The starting design is an 86-residue minibinder that lays its first and third helices, and a loop following the first, against the strands and loops of ribosome maturation factor RimP from a Bacteroidia bacterium. All structures and binding outcomes here are computed rather than measured.

Target: MLTESEVKALVETWLAGYTADADFFVERVEVAGDAVRVYIDRDAGIGLEECATVSRGLSAMLESEGVDAELEVSSPGLSEPIEHPRIFRKRLGSGVELLLTNRQKVRGVLQGYDGQQVEVLVMVKERPEGKKRSRLVERLEAYPLEEIRSVRVSFDK

Starting design: SRRQRRYRFAWRFLLQLSEEEEIDLDDDDGLTYESPQFRRRVAEFERLLRKRYPGMSDEEVRAVAIVAVELLVIAHERERRRRRRR

This is the structural model for those sequences.
């Protein structure tokens, strides 16, 4: 009988092969008991038919491995939990809003991601030394991935 | 996307205004999304956009102006939070 970690690895391996040349990516895989939940996304959006196609393929693979799973494949909403940081590479150069674990929001331009930290270019008001007037400047700020609760692309209000 | 391009354009525009001293950043005066100053700043930025980019449509001028003022609000809010921490 495979463990939850082993099932998750099988699912992730199958998904990696399925999406090798993909215009969509896997956001998250959750395994708890016999429940397997997969979240996929694409810039143009993922429809119910695409989710159903992925579900059929995964179900067939899991059956061939002897895994009896309650499988669900879906697409995430507007705010996306951070489990697979591919979204940061996909969104480089975009305007983003980060919601931090301390509930603060950071708005700026996504500049980089090194596997541990997300770099965001922010616009700040400062008063240069020796000057009477404030000005706007860009400042590069880095946020550890574990301090980021969710990401929203675009500056929406 | 159009939304992302507009955001980046507004970002650069606002930085240019600041660099050229065409806006008074010390005149924060309670600028928020819900304040009367918001509408006045949008109108001001619309005028500046029309002057700099005479071929830009009225719809895009307004959309860019709104985003630029929103970025300004964020910059002011960030400074207000910084002042309160000390």
């Amino acid at each position: 009988m495979l463990t939850e970690s082993e099932v998750k690895a099988l699912v992730e391996t199958w998904l990696a092969g399925y999406t090798a040349d993909a215009d969509f990516f896997v956001e998250r895989v959750e395994v708890a008991g016999d429940a397997v939940r997969v979240y996929i996304d694409r810039d143009a959006g993922i429809g119910l038919e695409e989710c159903a196609t992925v579900s059929r393929g995964l179900s067939a693979m899991l059956e061939s491995e002897g895994v009896d799973a309650e499988l669900e494949v879906s697409s995430p909403g507007l705010s996306e939990p951070i489990e697979h940081p591919r979204i940061f590479r996909k969104r480089l150069g975009s305007g983003v809003e980060l919601l931090l674990t301390n509930r603060q929001k950071v708005r700026g331009v996504l500049q980089g991601y090194d596997g541990q930290q997300v770099e965001v270019l922010v616009m700040v008001k400062e008063r240069p030394e020796g000057k009477k007037r404030s000005r706007l400047v860009e400042r590069l700020e880095a946020y550890p991935l574990e301090e980021i609760r969710s990401v929203r692309v675009s500056f929406d209000k | 996307s159009r939304r992302q391009r507009r955001y980046r354009f507004a970002w650069r525009f606002l930085l240019q205004l600041s660099e050229e001293e065409e806006i008074d950043l010390d005149d924060d005066d309670g600028l928020t999304y819900e304040s009367p100053q918001f509408r006045r700043r949008v109108a001001e930025f619309e005028r500046l956009l029309r002057k700099r980019y005479p071929g830009m449509s009225d719809e895009e001028v307004r959309a860019v102006a709104i985003v630029a003022v929103e970025l300004l609000v964020i910059a002011h809010e960030r400074e207000r939070r910084r002042r309160r921490r000390r």

Along the binder's first helix, Q4 and Y7 lie against target G95, while W11, L14 and L15 gather around target M123. In the loop, binder L25 and D26 meet the target near S134. The third helix reaches target R107, V124 and K125. Each design below mutates the current lead, initially this starting design, and is compared with it.

## Design 1: Position 18

Binder S18, in the first helix, rests on target L136 and hydrogen-bonds to its backbone. Does S to L at position 18 cost us any binding?

Result: Yes, predicted binding falls.

Leucine still touches L136, but the hydrogen bond is gone, the binder shifts, and its W11 leaves target V109 and L121. The serine hydroxyl probably helps hold the helix in register.

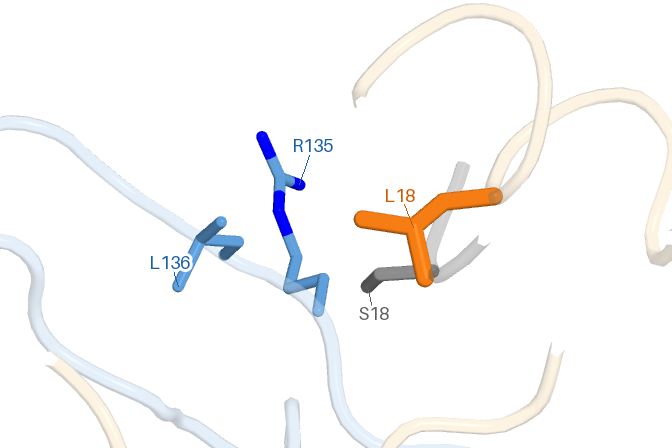
S to L at position 18 beside target R135 and L136, with the old side chain gray, the new one orange and target residues blue. Here and below, any dashes link polar atoms that lie close in one sampled model; the discussion ignores those that don't recur across predictions.

## Design 2: Position 81

Binder R81, in the third helix, only grazes target K105. Would R to N at position 81 help or hurt the interaction?

Result: Neither, by prediction, and the lead stays.

Asparagine finds no lasting partner. The arginine apparently contributes little in this pose.

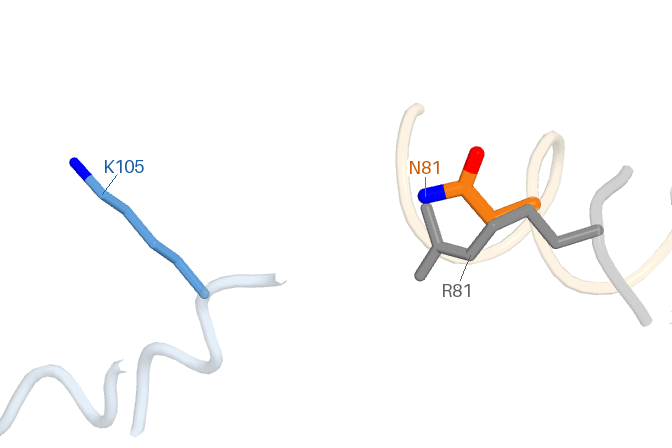
R to N at position 81, with target K105.

## Design 3: Positions 3, 8, 15 and 71

The mutations are R to I at position 3, R to T at 8, L to A at 15 and L to H at 71. In the first helix, R3 touches target S154, R8 touches V109, and L15 lies against M123, L136 and E138. Binder L71, in the third helix, has no steady partner. Would we expect binding to rise or fall?

Result: Fall, most likely.

Binder I3 reaches target F155 and D156, but T8 and A15 hardly reach the target, and H71 stays unengaged. Lost nonpolar packing at 15 is a plausible cause, though the mutations cannot be separated.

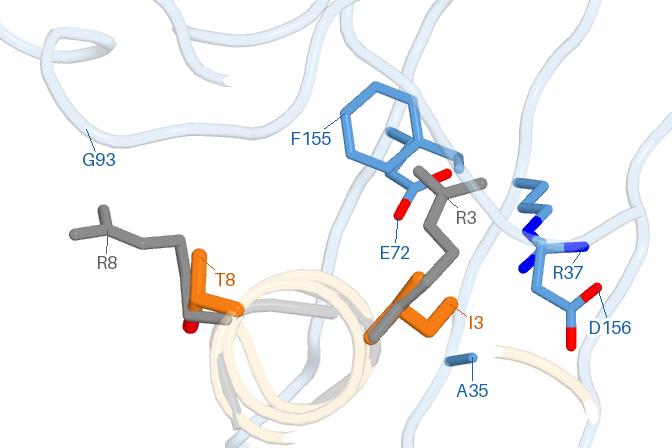
R to I at position 3 and R to T at 8 near target G93, F155 and D156, with the old binder laid onto the new pose.

## Design 4: Position 75

Binder A75, in the third helix, just brushes target M123, K125 and L136. Does A to V at position 75 cost us anything?

Result: No, it gains predicted binding and becomes the current lead.

Valine packs against all of these and target V124. Its extra methyl groups seem to fill a nonpolar gap, outweighing the hydrogen bonds that binder L25 and H76 lose with target K125.

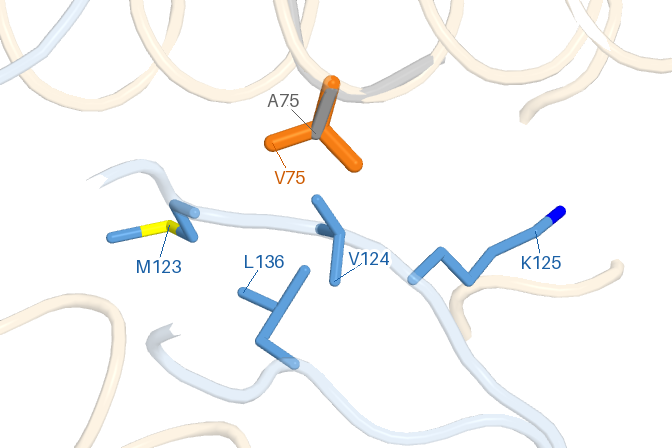
A to V at position 75 among target M123, V124, K125 and L136, with the old binder laid onto the new pose.

## Design 5: Positions 39, 62, 78 and 85

This design makes R to E at position 39 in the second helix, with R to K at 62, R to S at 78 and R to I at 85 in the third. Only R78 is well engaged, resting on target V124 and forming a salt bridge with E141, though near the like-charged R139. Binder R85 skims target Q104. Would the set help or hurt?

Result: It is predicted to hurt.

Binder S78 loses hold of the target, while the other mutated sites stay as uninvolved as before. That points to position 78 without proving it.

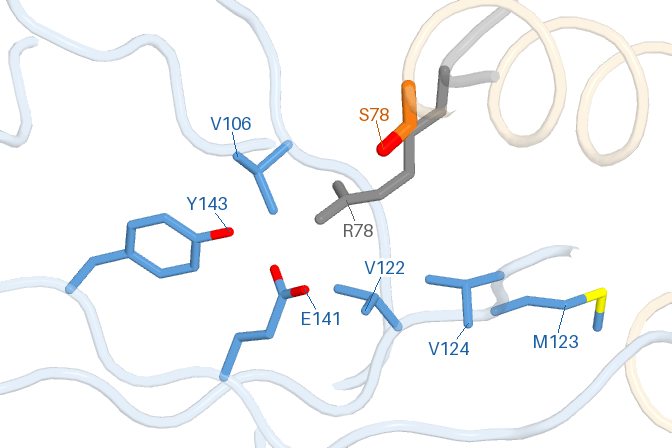
R to S at position 78, with target V122, V124, E141 and Y143.

## Design 6: Position 3

In the current lead, binder R3 leans on target F155 from the start of the first helix. Should R to E at position 3 raise or lower binding?

Result: Neither; predicted binding is about level, and the lead stays.

Glutamate sits against target D156 despite their shared negative charge. Solvent may soften the repulsion at this end of the helix.

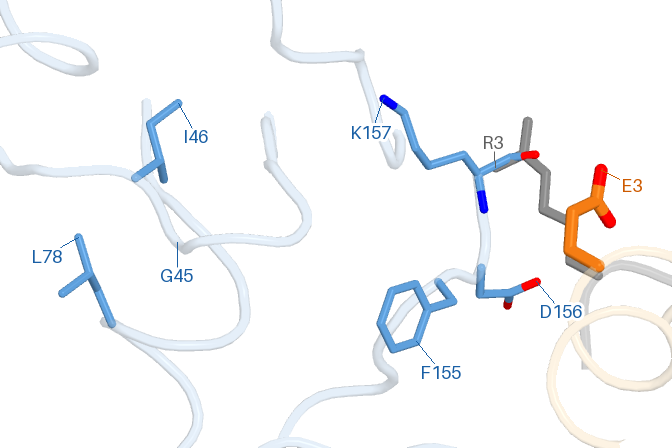
R to E at position 3 near target F155, D156 and K157.

## Design 7: Positions 21, 25, 26 and 78

The loop takes E to L at position 21, L to R at 25 and D to N at 26, alongside R to Y at 78. Binder E21 grazes target R133, L25 nestles among K125, S134, R135 and L136, D26 hydrogen-bonds to S134, and R78 meets V124 and E141. Is there a cost in binding?

Result: Yes, the model predicts a loss.

All the mutated loop residues disengage and the pose moves. Binder Y78 keeps target V124 but cannot form the salt bridge. Either the loop or that charge pair could account for the decline.

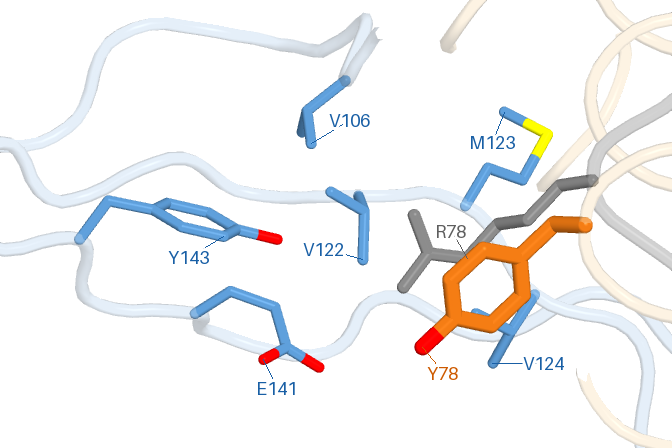
R to Y at position 78, with target V122, V124, E141 and Y143.

## Design 8: Position 8

Binder R8 lies against target V109. Would R to F at position 8 help or hurt?

Result: Neither, as computed, so the lead is unchanged.

Phenylalanine covers the same valine, suggesting that a ring can stand in for arginine's hydrocarbon stem. Elsewhere, binder E77 pairs with target R107, while binder Q4 loses its hydrogen bond to target G95.

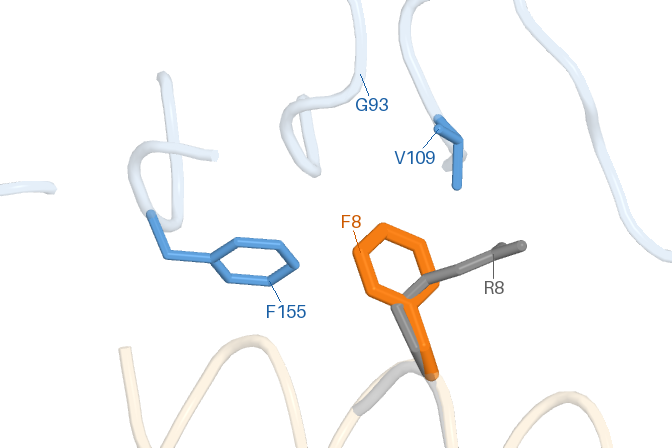
R to F at position 8 near target G93, V109 and F155, with the old binder laid onto the new pose.

## Design 9: Positions 3, 7, 11 and 67

Here we have R to E at position 3, Y to F at 7, W to L at 11 and V to I at 67. Binder R3 touches target F155, and Y7 touches G95 and F155. Binder W11 spans target G108, V109 and L121 through M123 and hydrogen-bonds to E138, while V67, in the third helix, has no regular contact. Is binding expected to go up or down?

Result: Up, most likely, making this the current lead.

Binder F7 extends onto target R107 and G108, and E3 hydrogen-bonds to S154 and the F155 backbone. Binder L11 retains only target M123, and I67 remains uninvolved. Nearby, binder Q4 gains a hydrogen bond to the target V153 backbone. A closer fit near the start of the helix may offset the missing tryptophan, but no single mutation can claim the gain.

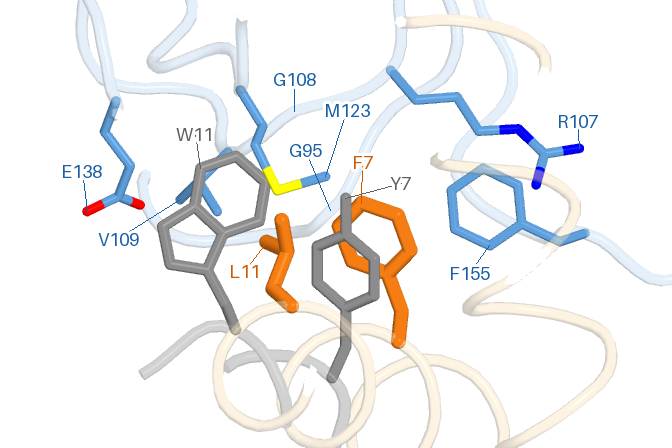
Y to F at position 7 and W to L at 11, with target G95, R107, G108, M123 and F155.

## Design 10: Position 8 in a new setting

Binder R8 now hydrogen-bonds to the target G93 backbone as well as touching V109. Does R to F at position 8 cost anything here?

Result: No, predicted binding holds, and the lead stays.

The ring gives up the hydrogen bond and settles on target S94 and V109, apparently an even trade.

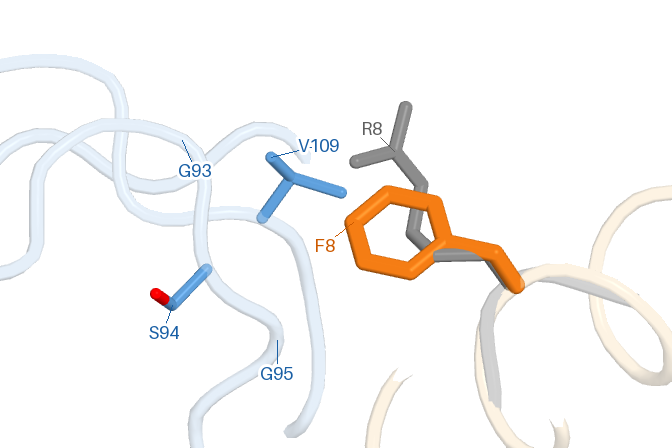
R to F at position 8 beside target G93, S94 and V109, with the old binder laid onto the new pose.

## Design 11: Positions 4, 8, 21 and 29

The mutations are Q to M at position 4, R to I at 8, E to A at 21 and D to E at 29. Binder Q4 hydrogen-bonds to the target backbone at G95 and V153, and R8 meets G93 and V109. In the loop, E21 and D29 form salt bridges with target R133 and K125, respectively. Help or hurt?

Result: Predicted binding is badly hurt.

Binder M4 packs on target S94, G95 and F155 but cannot replace the amide's hydrogen bonds. Binder I8 and A21 scarcely reach their partners, although E29 keeps its salt bridge. Losing several polar anchors together probably explains the drop.

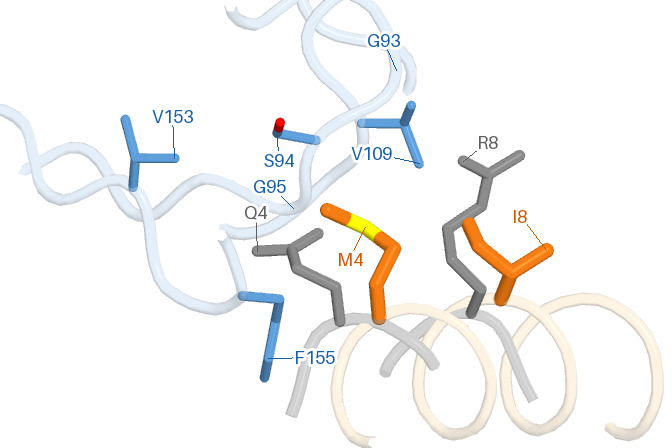
Q to M at position 4 and R to I at 8, with target G93, S94, G95, V109 and V153.

## Design 12: Position 79

Binder E79, in the third helix, lies against target K125. Would E to K at position 79 raise or lower expected binding?

Result: Lower it, most likely.

Lysine keeps the contact, but it puts a positive charge beside another where a negative one used to be, a likely source of the penalty.

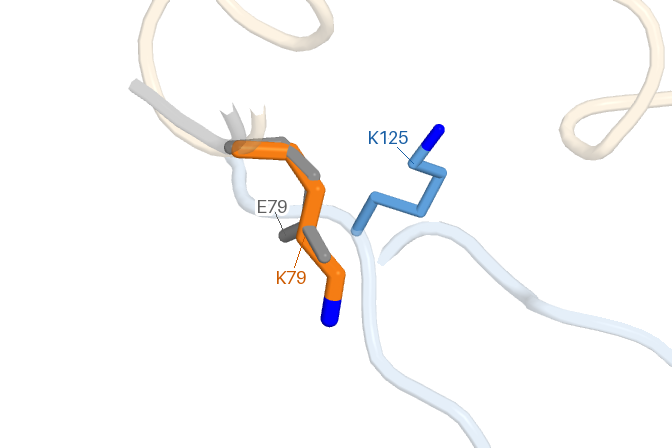
E to K at position 79 beside target K125.

## Design 13: Positions 3, 21, 71 and 75

This design combines E to V at position 3, E to R at 21, L to I at 71 and V to A at 75. Binder E3 hydrogen-bonds to target S154 and F155, E21 pairs with R133, L71 now rests on R107, and V75 contacts M123, K125 and L136. Does the combination cost us binding?

Result: Yes, the predicted loss is large.

The model cannot place the binder reliably, so there are no new contacts to read. Undoing the useful valine and reversing the charge facing target R133 are both plausible contributors.

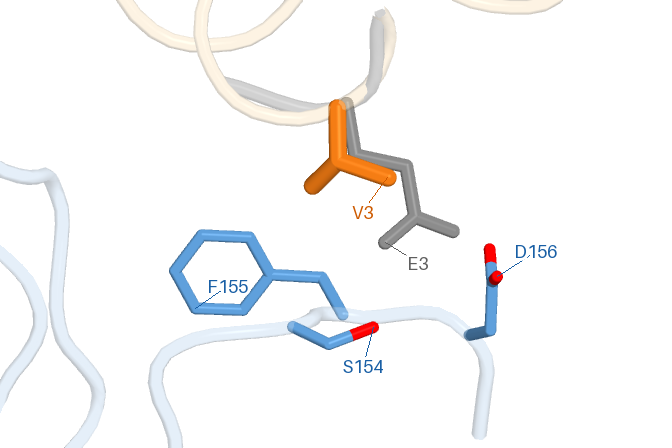
E to V at position 3 near target S154, F155 and D156, with the variant laid onto the earlier design's pose.

## Design 14: Positions 26, 75, 78 and 81

We make D to E at position 26, V to Y at 75, R to Y at 78 and R to I at 81. Binder D26 engages target K125, R127 and S134, and V75 sits against M123, K125 and L136. Binder R78 meets target V124 and E141, while R81 now touches Q104 and hydrogen-bonds to the N102 backbone. Would these help or hurt?

Result: They hurt predicted binding severely.

Again no dependable pose emerges. Tyrosine may be too large for the space valine fills, but the other mutations also disturb polar contacts.

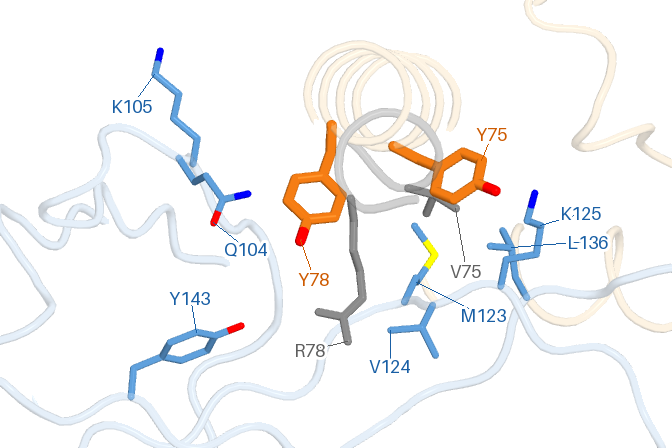
V to Y at position 75 and R to Y at 78, with target M123, V124, K125, L136 and Y143.

## Design 15: Positions 8, 11, 53 and 76

The mutations are R to F at position 8, L to W at 11, Y to E at 53 and H to A at 76. Binder R8 meets target G93 and V109, and L11 touches only M123. Binder Y53, in a loop, has no steady partner, and H76, in the third helix, brushes target K125. Should binding rise or fall?

Result: It is expected to rise, and this becomes the current lead.

Binder W11 spreads over target G108, L121, V122, M123 and E138, hydrogen-bonding to the last. Binder F8 covers target S94 and V109, while E53 and A76 make no lasting contact. Since F8 alone was neutral, the broad tryptophan ring is an appealing explanation, though untested by itself.

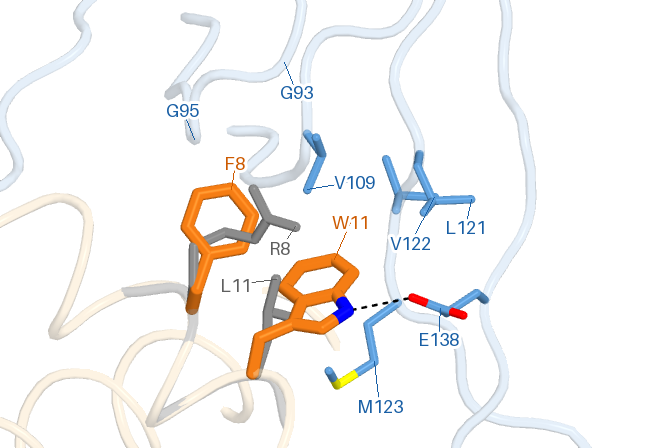
L to W at position 11 and R to F at 8 against target V109, L121, M123 and E138, with the old binder laid onto the new pose.

## Design 16: Position 7

Binder F7 lies on target G95, G108 and F155. Does F to Y at position 7 cost us anything?

Result: Yes, predicted binding drops sharply.

Tyrosine keeps G95 and F155 but leaves G108. Binder Q4 also loses its hydrogen bond to target V153, and binder E70 its packing on target R107. Glycines let a ring lie close to the target backbone, and the added hydroxyl probably spoils that fit in this lead.

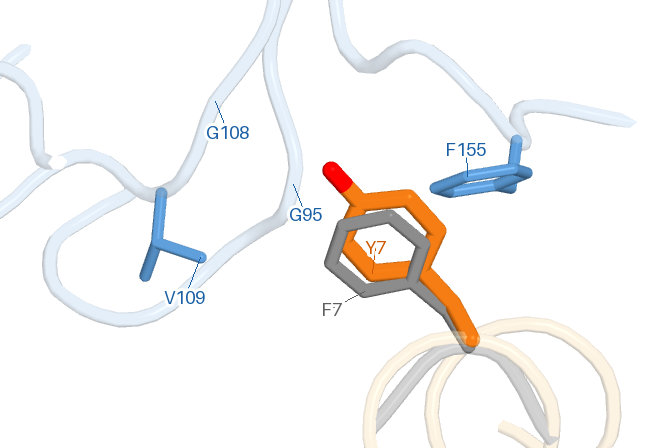
F to Y at position 7, with target G95, G108, V109 and F155.

## What the target wants

The best design overall is design 15, with a confidently modelled interface and far better predicted binding than the start. It carries R to E at position 3, Y to F at 7, R to F at 8, Y to E at 53, V to I at 67, A to V at 75 and H to A at 76, with the original W11 restored.

Final design: SREQRRFFFAWRFLLQLSEEEEIDLDDDDGLTYESPQFRRRVAEFERLLRKREPGMSDEEVRAVAIIAVELLVIVAERERRRRRRR

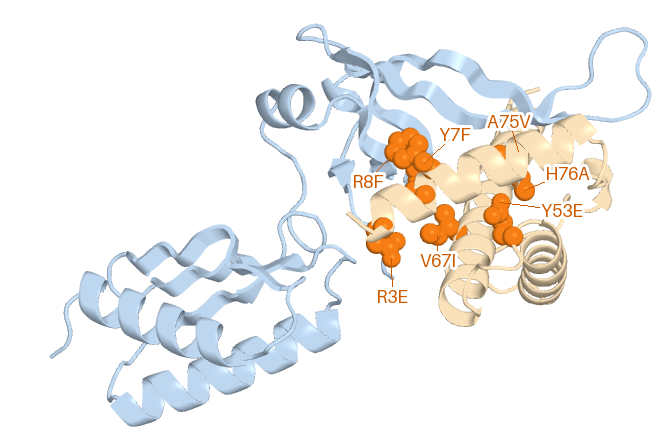
The final complex, with the target pale blue, the binder pale orange and side chains that differ from the start as orange spheres.

The predictions favor nonpolar cover across the target's strands. The clearest evidence is for binder F7 over target G95 and G108, and binder V75 against target M123 and L136. Around the same methionine, the best design keeps tryptophan at binder position 11 and leucines at 14 and 15, with L25 beside target L136. Position 8 accepts arginine or phenylalanine, and position 3 either charge.

Around this core, the predictions favor a serine at binder position 18 to bond with the target backbone, and glutamate over lysine at 79, facing target K125. Combined mutations give more tentative support to binder Q4 for backbone hydrogen bonds, D26 near target R127 and S134, and R78 opposite target E141.

The changes they disfavor are tyrosine at binder position 7, leucine at 18, lysine at 79, alanine and possibly a large ring at 75, and stripping several polar anchors at once.